Binding a minibinder to the DUF3263 domain-containing protein of Amnibacterium flavum

The binder covers a mostly helical surface on its target, the DUF3263 domain-containing protein from Amnibacterium flavum. This surface is rich in arginines, with glutamates, histidines, alanines, a tyrosine and a glutamine among them.

Target sequence, possibly one domain of the protein: MEDMLPPEELSLLTFQDTHPQHRGAKEAAIRTRFGIGSARFYQRVHSLVRRPDVVAEYPQLAFRILRLEESAEHRREERSRMRRVA

Starting binder, 92 residues: MSEEERREEAREHFAELERIFEEAERADPSDIDKLAWRAYRYLQNVGFLLFNDPEEFEPFIFGLYYLLENGDPRDAIEEIEEYAEELERRLE

At the outset, binder helix 3 lies against target Ala39, Tyr42, Gln43, His46, Ala72 and Arg76, while glutamates on helix 4 reach target Arg31, Ser38 and Arg40. Nothing here is measured: structures and binding effects alike are computed predictions. Each candidate is made from, and compared with, the best design so far, called the template.

Candidate 1. Q: Would ordering Y66F give me a better binder than I have now? A: No, a worse one is predicted. Binder Tyr66, on helix 3, rests against target Tyr42, Glu69 and Ala72. Phenylalanine keeps the ring, yet the candidate cannot be placed reliably on the target. The missing hydroxyl seems to matter, though these contacts do not show why.

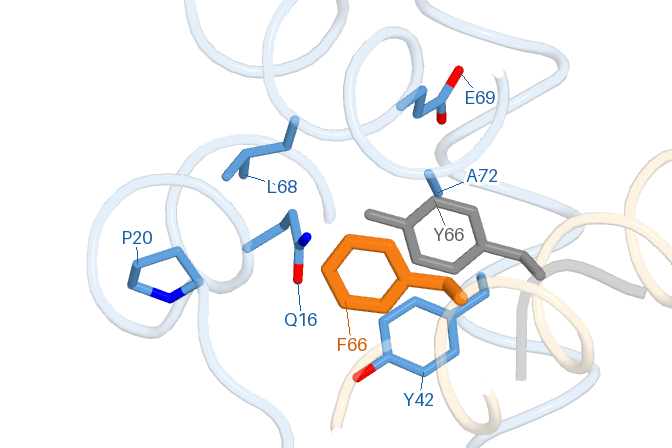
Y66F among target Pro20, Tyr42, Glu69 and Ala72, with the old side chain gray, the new one orange and target residues blue. These views use one predicted model apiece and draw its polar contacts as dashes; only those that persist from model to model count as bonds in the text.

Candidate 2. Q: Hypothetically, would Y83R make this binder worse at binding the target or better? A: Far worse, by prediction. Binder Tyr83, on helix 4, only grazes target Arg40, but with arginine there no dependable complex emerges. Repulsion between neighbouring positive charges is a plausible cause.

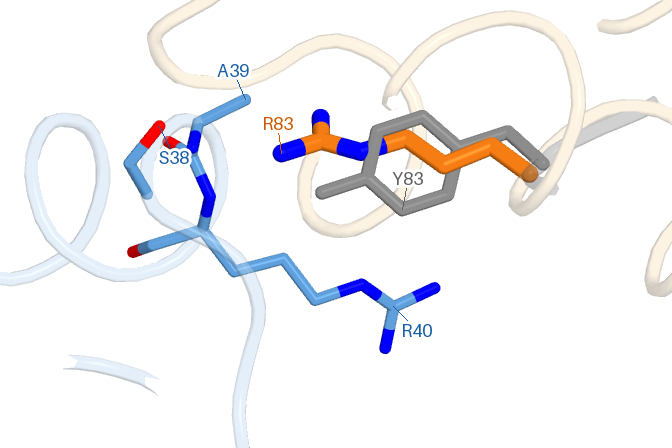
Y83R, overlaid on the template's pose, near target Ser38, Ala39 and Arg40.

Candidate 3. Q: Would P59Y with F62H be a gain or a loss for binding? A: A large predicted loss. On binder helix 3, Pro59 and Phe62 hydrogen-bond through their backbones to target Gln43, and the phenyl ring meets target His46 and Glu69. The candidate's placement is uncertain. Added bulk at 59 or a more polar ring at 62 could be responsible; the edits cannot be separated.

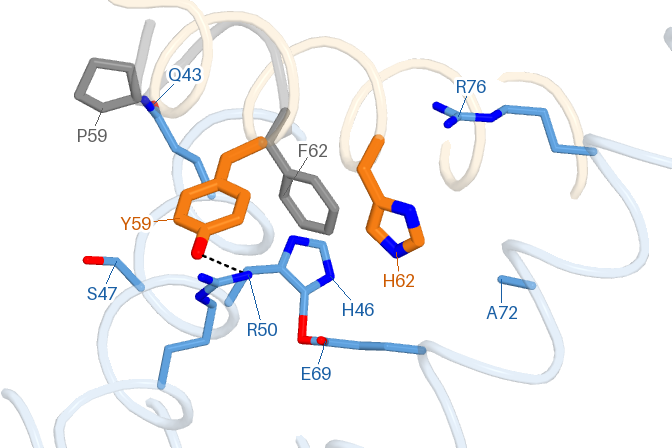
P59Y and F62H beside target Gln43, His46 and Glu69.

Candidate 4. Q: What does Y83M do to the binder's affinity for the target? A: It lowers predicted affinity. Methionine replaces the binder ring that brushes target Arg40, and no convincing bound arrangement results. Since methionine is neutral, charge alone cannot explain this position's sensitivity. The tyrosine's shape or hydroxyl probably contributes.

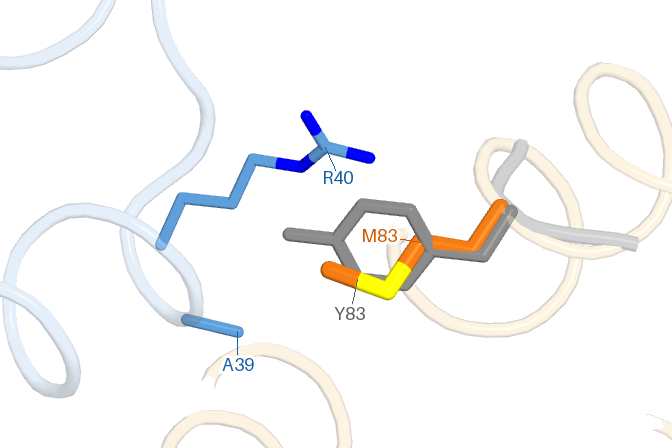
Y83M, overlaid on the template's pose, beside target Ala39 and Arg40.

Candidate 5. Q: Is the candidate with E79K and Y83K worse at binding than the template? A: Yes, it is predicted to be far worse. Binder Glu79, on helix 4, hydrogen-bonds to target Ser38 and the backbone of Ser38 and Ala39, at the start of a helix, where negative charge is usually welcome. The candidate has no trustworthy pose. Lysine cannot accept those bonds, and binder Lys83 may repel target Arg40, but neither effect is isolated.

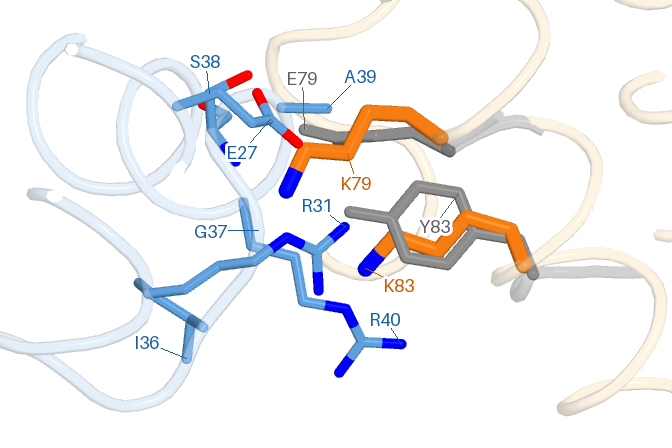
E79K and Y83K, overlaid on the template's pose, near target Glu27, Ser38, Ala39 and Arg40.

Candidate 6. Q: What's the effect of E82I on binding? A: Negative, and strongly so in the prediction. Binder Glu82, on helix 4, forms a salt bridge with target Arg31. Isoleucine offers that arginine no charge to pair with, which may explain why this candidate finds no reliable position. The starting design remains the template.

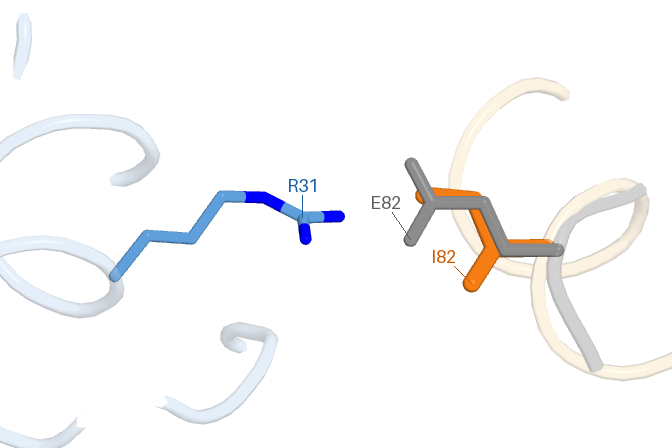
E82I, overlaid on the template's pose, facing target Arg31.

Candidate 7. Q: Would ordering R41Y give me a better binder than I have now? A: Yes, a better binder is predicted. Binder Arg41, on helix 2, has no lasting target contact, whereas Tyr41 lies against target Arg83. An aromatic face likely suits that flat, charged group better than another arginine does. Elsewhere, binder Glu58 gains a salt bridge to target Arg76 while nearing the like-charged Glu73, and binder Pro59 meets target His46. Several backbone hydrogen bonds to target Gln43 disappear. This candidate becomes the template.

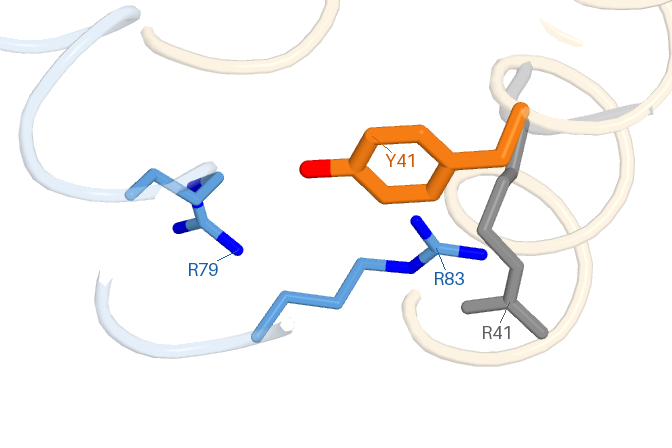
R41Y near target Arg79 and Arg83, with the earlier binder overlaid on the new pose.

Candidate 8. Q: Hypothetically, would Y41R with F62W make binding worse or better? A: Worse, as modelled. Restoring binder Arg41 gives up the contact with target Arg83. Binder Trp62 still touches target His46 and Glu69, but trades Ala72 and Glu73 for Tyr42, and backbone bonds to target Gln43 return. The reversal at 41 could explain the loss by itself, so tryptophan's own effect is unknown.

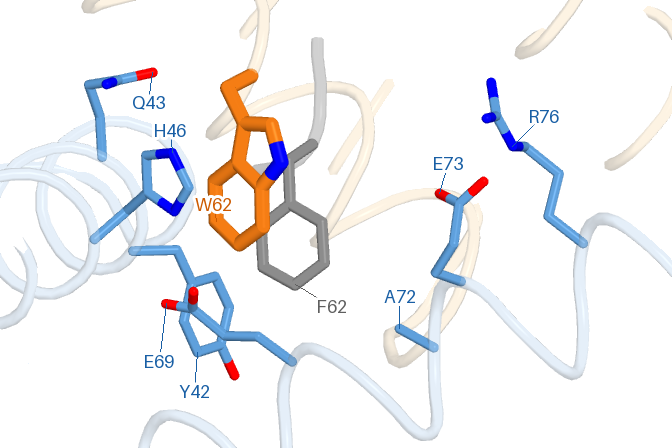
F62W among target Tyr42, Gln43, His46, Glu69 and Ala72.

Candidate 9. Q: Would E69L be a gain or a loss for binding? A: A predicted loss. In the template, binder Glu69 on helix 3 lies along target Arg75 and forms a salt bridge with it. Leucine instead touches target Ala72 and Arg76. The binder shifts, and its Trp37 and Tyr41 leave target Arg79 and Arg83. The new nonpolar contact apparently cannot repay those losses.

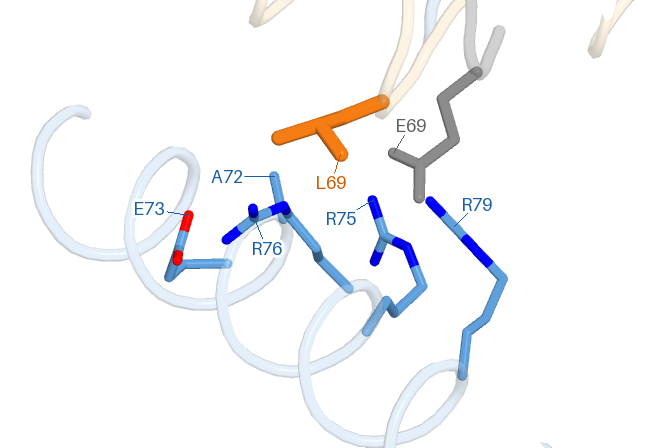
E69L near target Ala72, Arg75, Arg76 and Arg79.

Candidate 10. Q: What does L64I do to the binder's affinity? A: It sharply lowers computed affinity. Binder Leu64, on helix 3, sits against target Ala39, and with isoleucine the complex is no longer predicted with confidence. The side chains are equal in size, but isoleucine branches closer to the backbone, which may spoil a close fit or strain the helix.

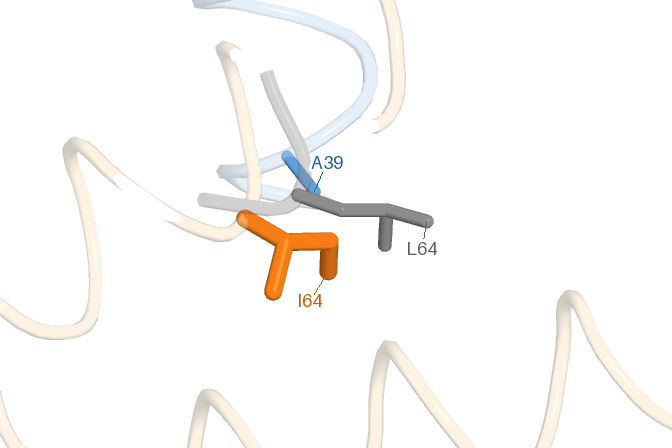
L64I opposite target Ala39.

Candidate 11. Q: Is the E86D candidate worse at binding than the template? A: Yes, it is expected to be worse. Binder Glu86, on helix 4, forms a salt bridge with target Arg40, which Asp86 hardly reaches. The charge is unchanged, so the missing methylene group is the likely cause.

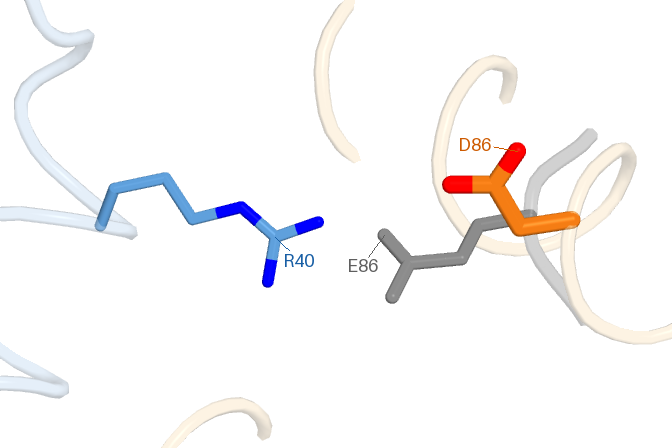
E86D beside target Arg40.

Candidate 12. Q: What's the effect of Y41K on binding? A: Negative, by prediction. Binder Tyr41 leans on target Arg83, while lysine finds no steady partner. The pose moves, and binder Glu58 loses its salt bridge to target Arg76. Lysine and arginine both fall short here, suggesting that this position prefers a ring to a positive charge.

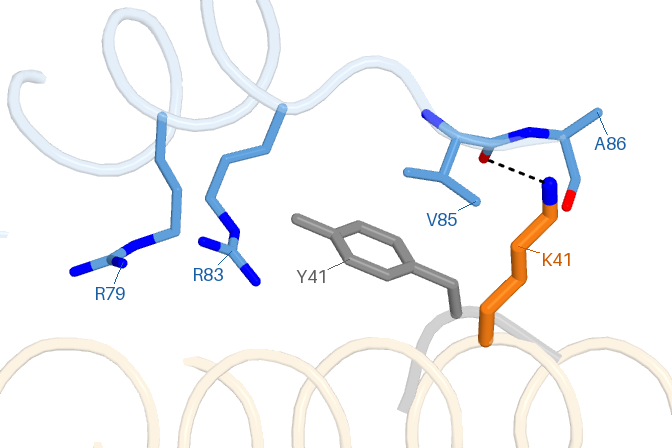
Y41K near target Arg79, Arg83 and Val85.

Candidate 13. Q: Would ordering F60L give me a better binder than I have now? A: No, a roughly equivalent one is predicted. Binder Phe60, on helix 3, contacts target Ala39, Arg40 and Gln43. Leucine only skims Gln43, which gains a hydrogen bond from binder Tyr83. Either the ring contributes little or the new bond offsets its loss. The template keeps Phe60.

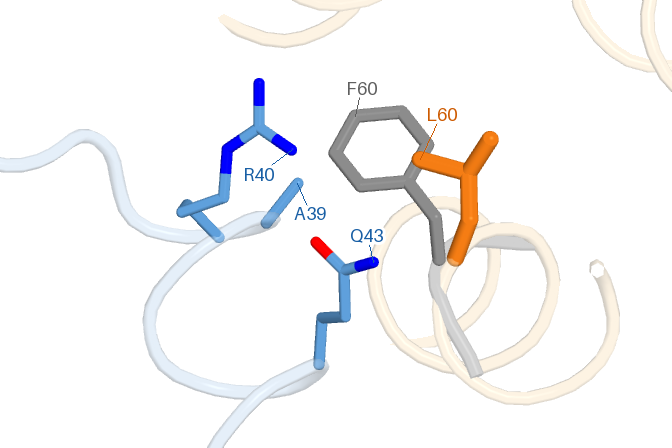
F60L beside target Ala39, Arg40 and Gln43.

Candidate 14. Q: Hypothetically, would Y40S with E69D make binding worse or better? A: Much worse, as computed, with no credible placement. Binder Tyr40, on helix 2, lightly touches target Arg76, and binder Glu69 pairs with target Arg75. Aspartate may be too short for that pairing, or serine may remove support within the binder. Their shares of the loss are unknown.

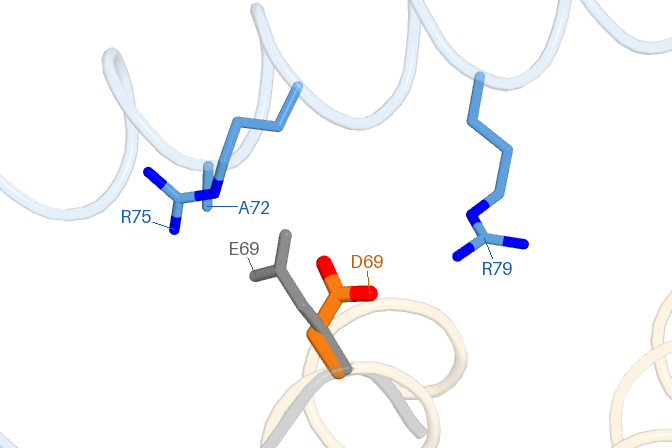
E69D, overlaid on the template's pose, near target Ala72, Arg75 and Arg79.

Candidate 15. Q: Would E58D be a gain or a loss for binding? A: A large modelled loss. Binder Glu58, on helix 3, bridges to target Arg76 despite the nearby target Glu73. Asp58 holds no steady contact. Neighbouring contacts rearrange too: binder Pro59 leaves target His46, and binder Tyr66 loses a hydrogen bond to the backbone of target Pro20. As at binder position 86, reach appears to matter.

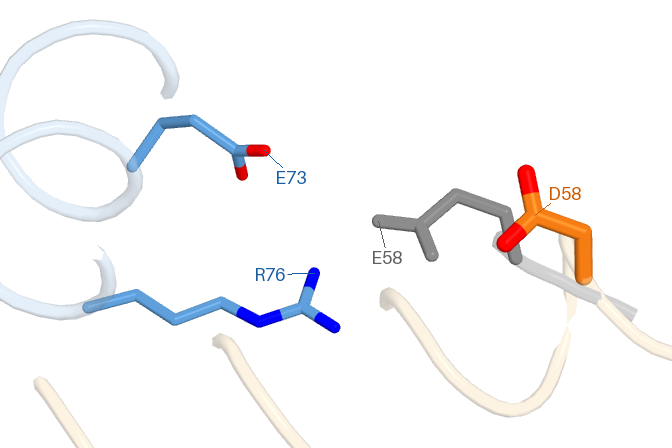
E58D near target Glu73 and Arg76.

Candidate 16. Q: What do F60H and D75V together do to the binder's affinity? A: They raise predicted affinity. Binder His60 retains contact with target Arg40 and Gln43 but lets go of Ala39. On helix 4, binder Asp75 sits against the like-charged target Glu27, and valine keeps that contact without the charge. Relief of repulsion is a reasonable explanation, though neither edit is tested alone. Both enter the template.

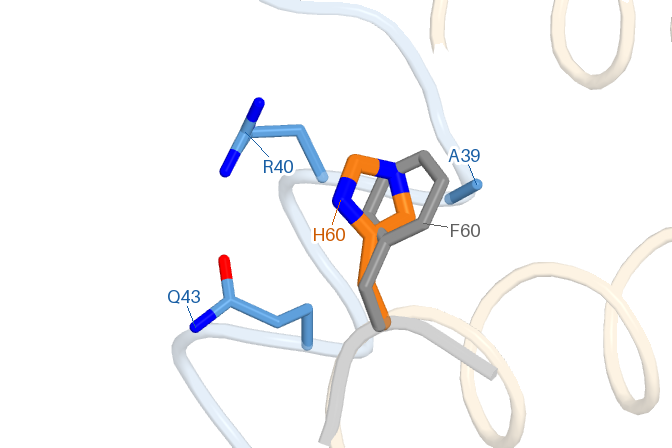
F60H beside target Ala39, Arg40 and Gln43.

Candidate 17. Q: Is the H60A candidate worse at binding than the template? A: No, it is predicted to be better. Binder His60 contacts target Arg40 and Gln43, while alanine scarcely meets Gln43. Binder Tyr83 now settles against Arg40 and hydrogen-bonds to Gln43, although binder Tyr40 loses a hydrogen bond to target Arg76. The small side chain may make room for Tyr83. F60L allows the same bond to Gln43 without a gain, so that bond is probably only part of the reason. The edit is kept.

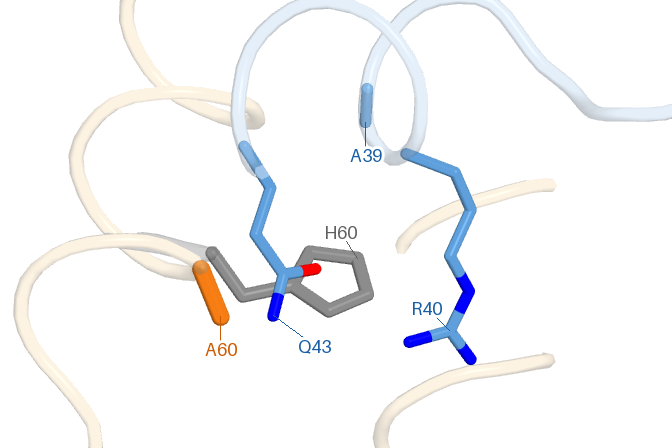
H60A beside target Ala39, Arg40 and Gln43.

Candidate 17 is the best design overall. It differs from the start by R41Y, F60A and D75V, is predicted to bind far better, and has a confidently modelled interface.

Final binder: MSEEERREEAREHFAELERIFEEAERADPSDIDKLAWRAYYYLQNVGFLLFNDPEEFEPAIFGLYYLLENGDPRVAIEEIEEYAEELERRLE

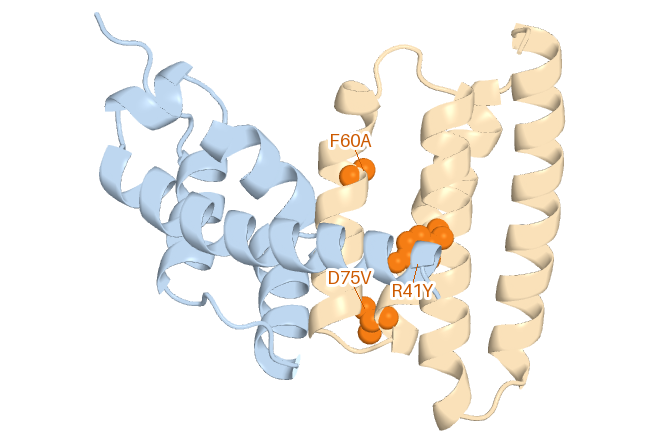
The whole final complex, with the target pale blue, the binder pale orange and side chains that differ from the start as orange spheres.

For this target, the predictions favor a binder that meets its arginines with long acidic side chains and aromatic rings. Glutamates at binder positions 58, 69 and 86 pair with target Arg76, Arg75 and Arg40. Binder Glu79 bonds to the backbone of target Ser38 and Ala39, and binder Glu82 is preferred to isoleucine, although its initial salt bridge is not among the final contacts. Binder Trp37, Tyr41, Tyr65 and Tyr83 lie against target Arg79, Arg83, Arg76 and Arg40, respectively.

Along binder helix 3, the favored design keeps Phe62 against target His46, Leu64 against target Ala39 and Tyr66 against target Tyr42. It has a small residue at 60 and, on less direct evidence, an uncharged one at 75 facing target Glu27. The predictions discourage positive charge at binder positions 41 and 83, shortening or neutralizing the salt-bridging glutamates, and even the mild-looking swaps to isoleucine at 64 and phenylalanine at 66.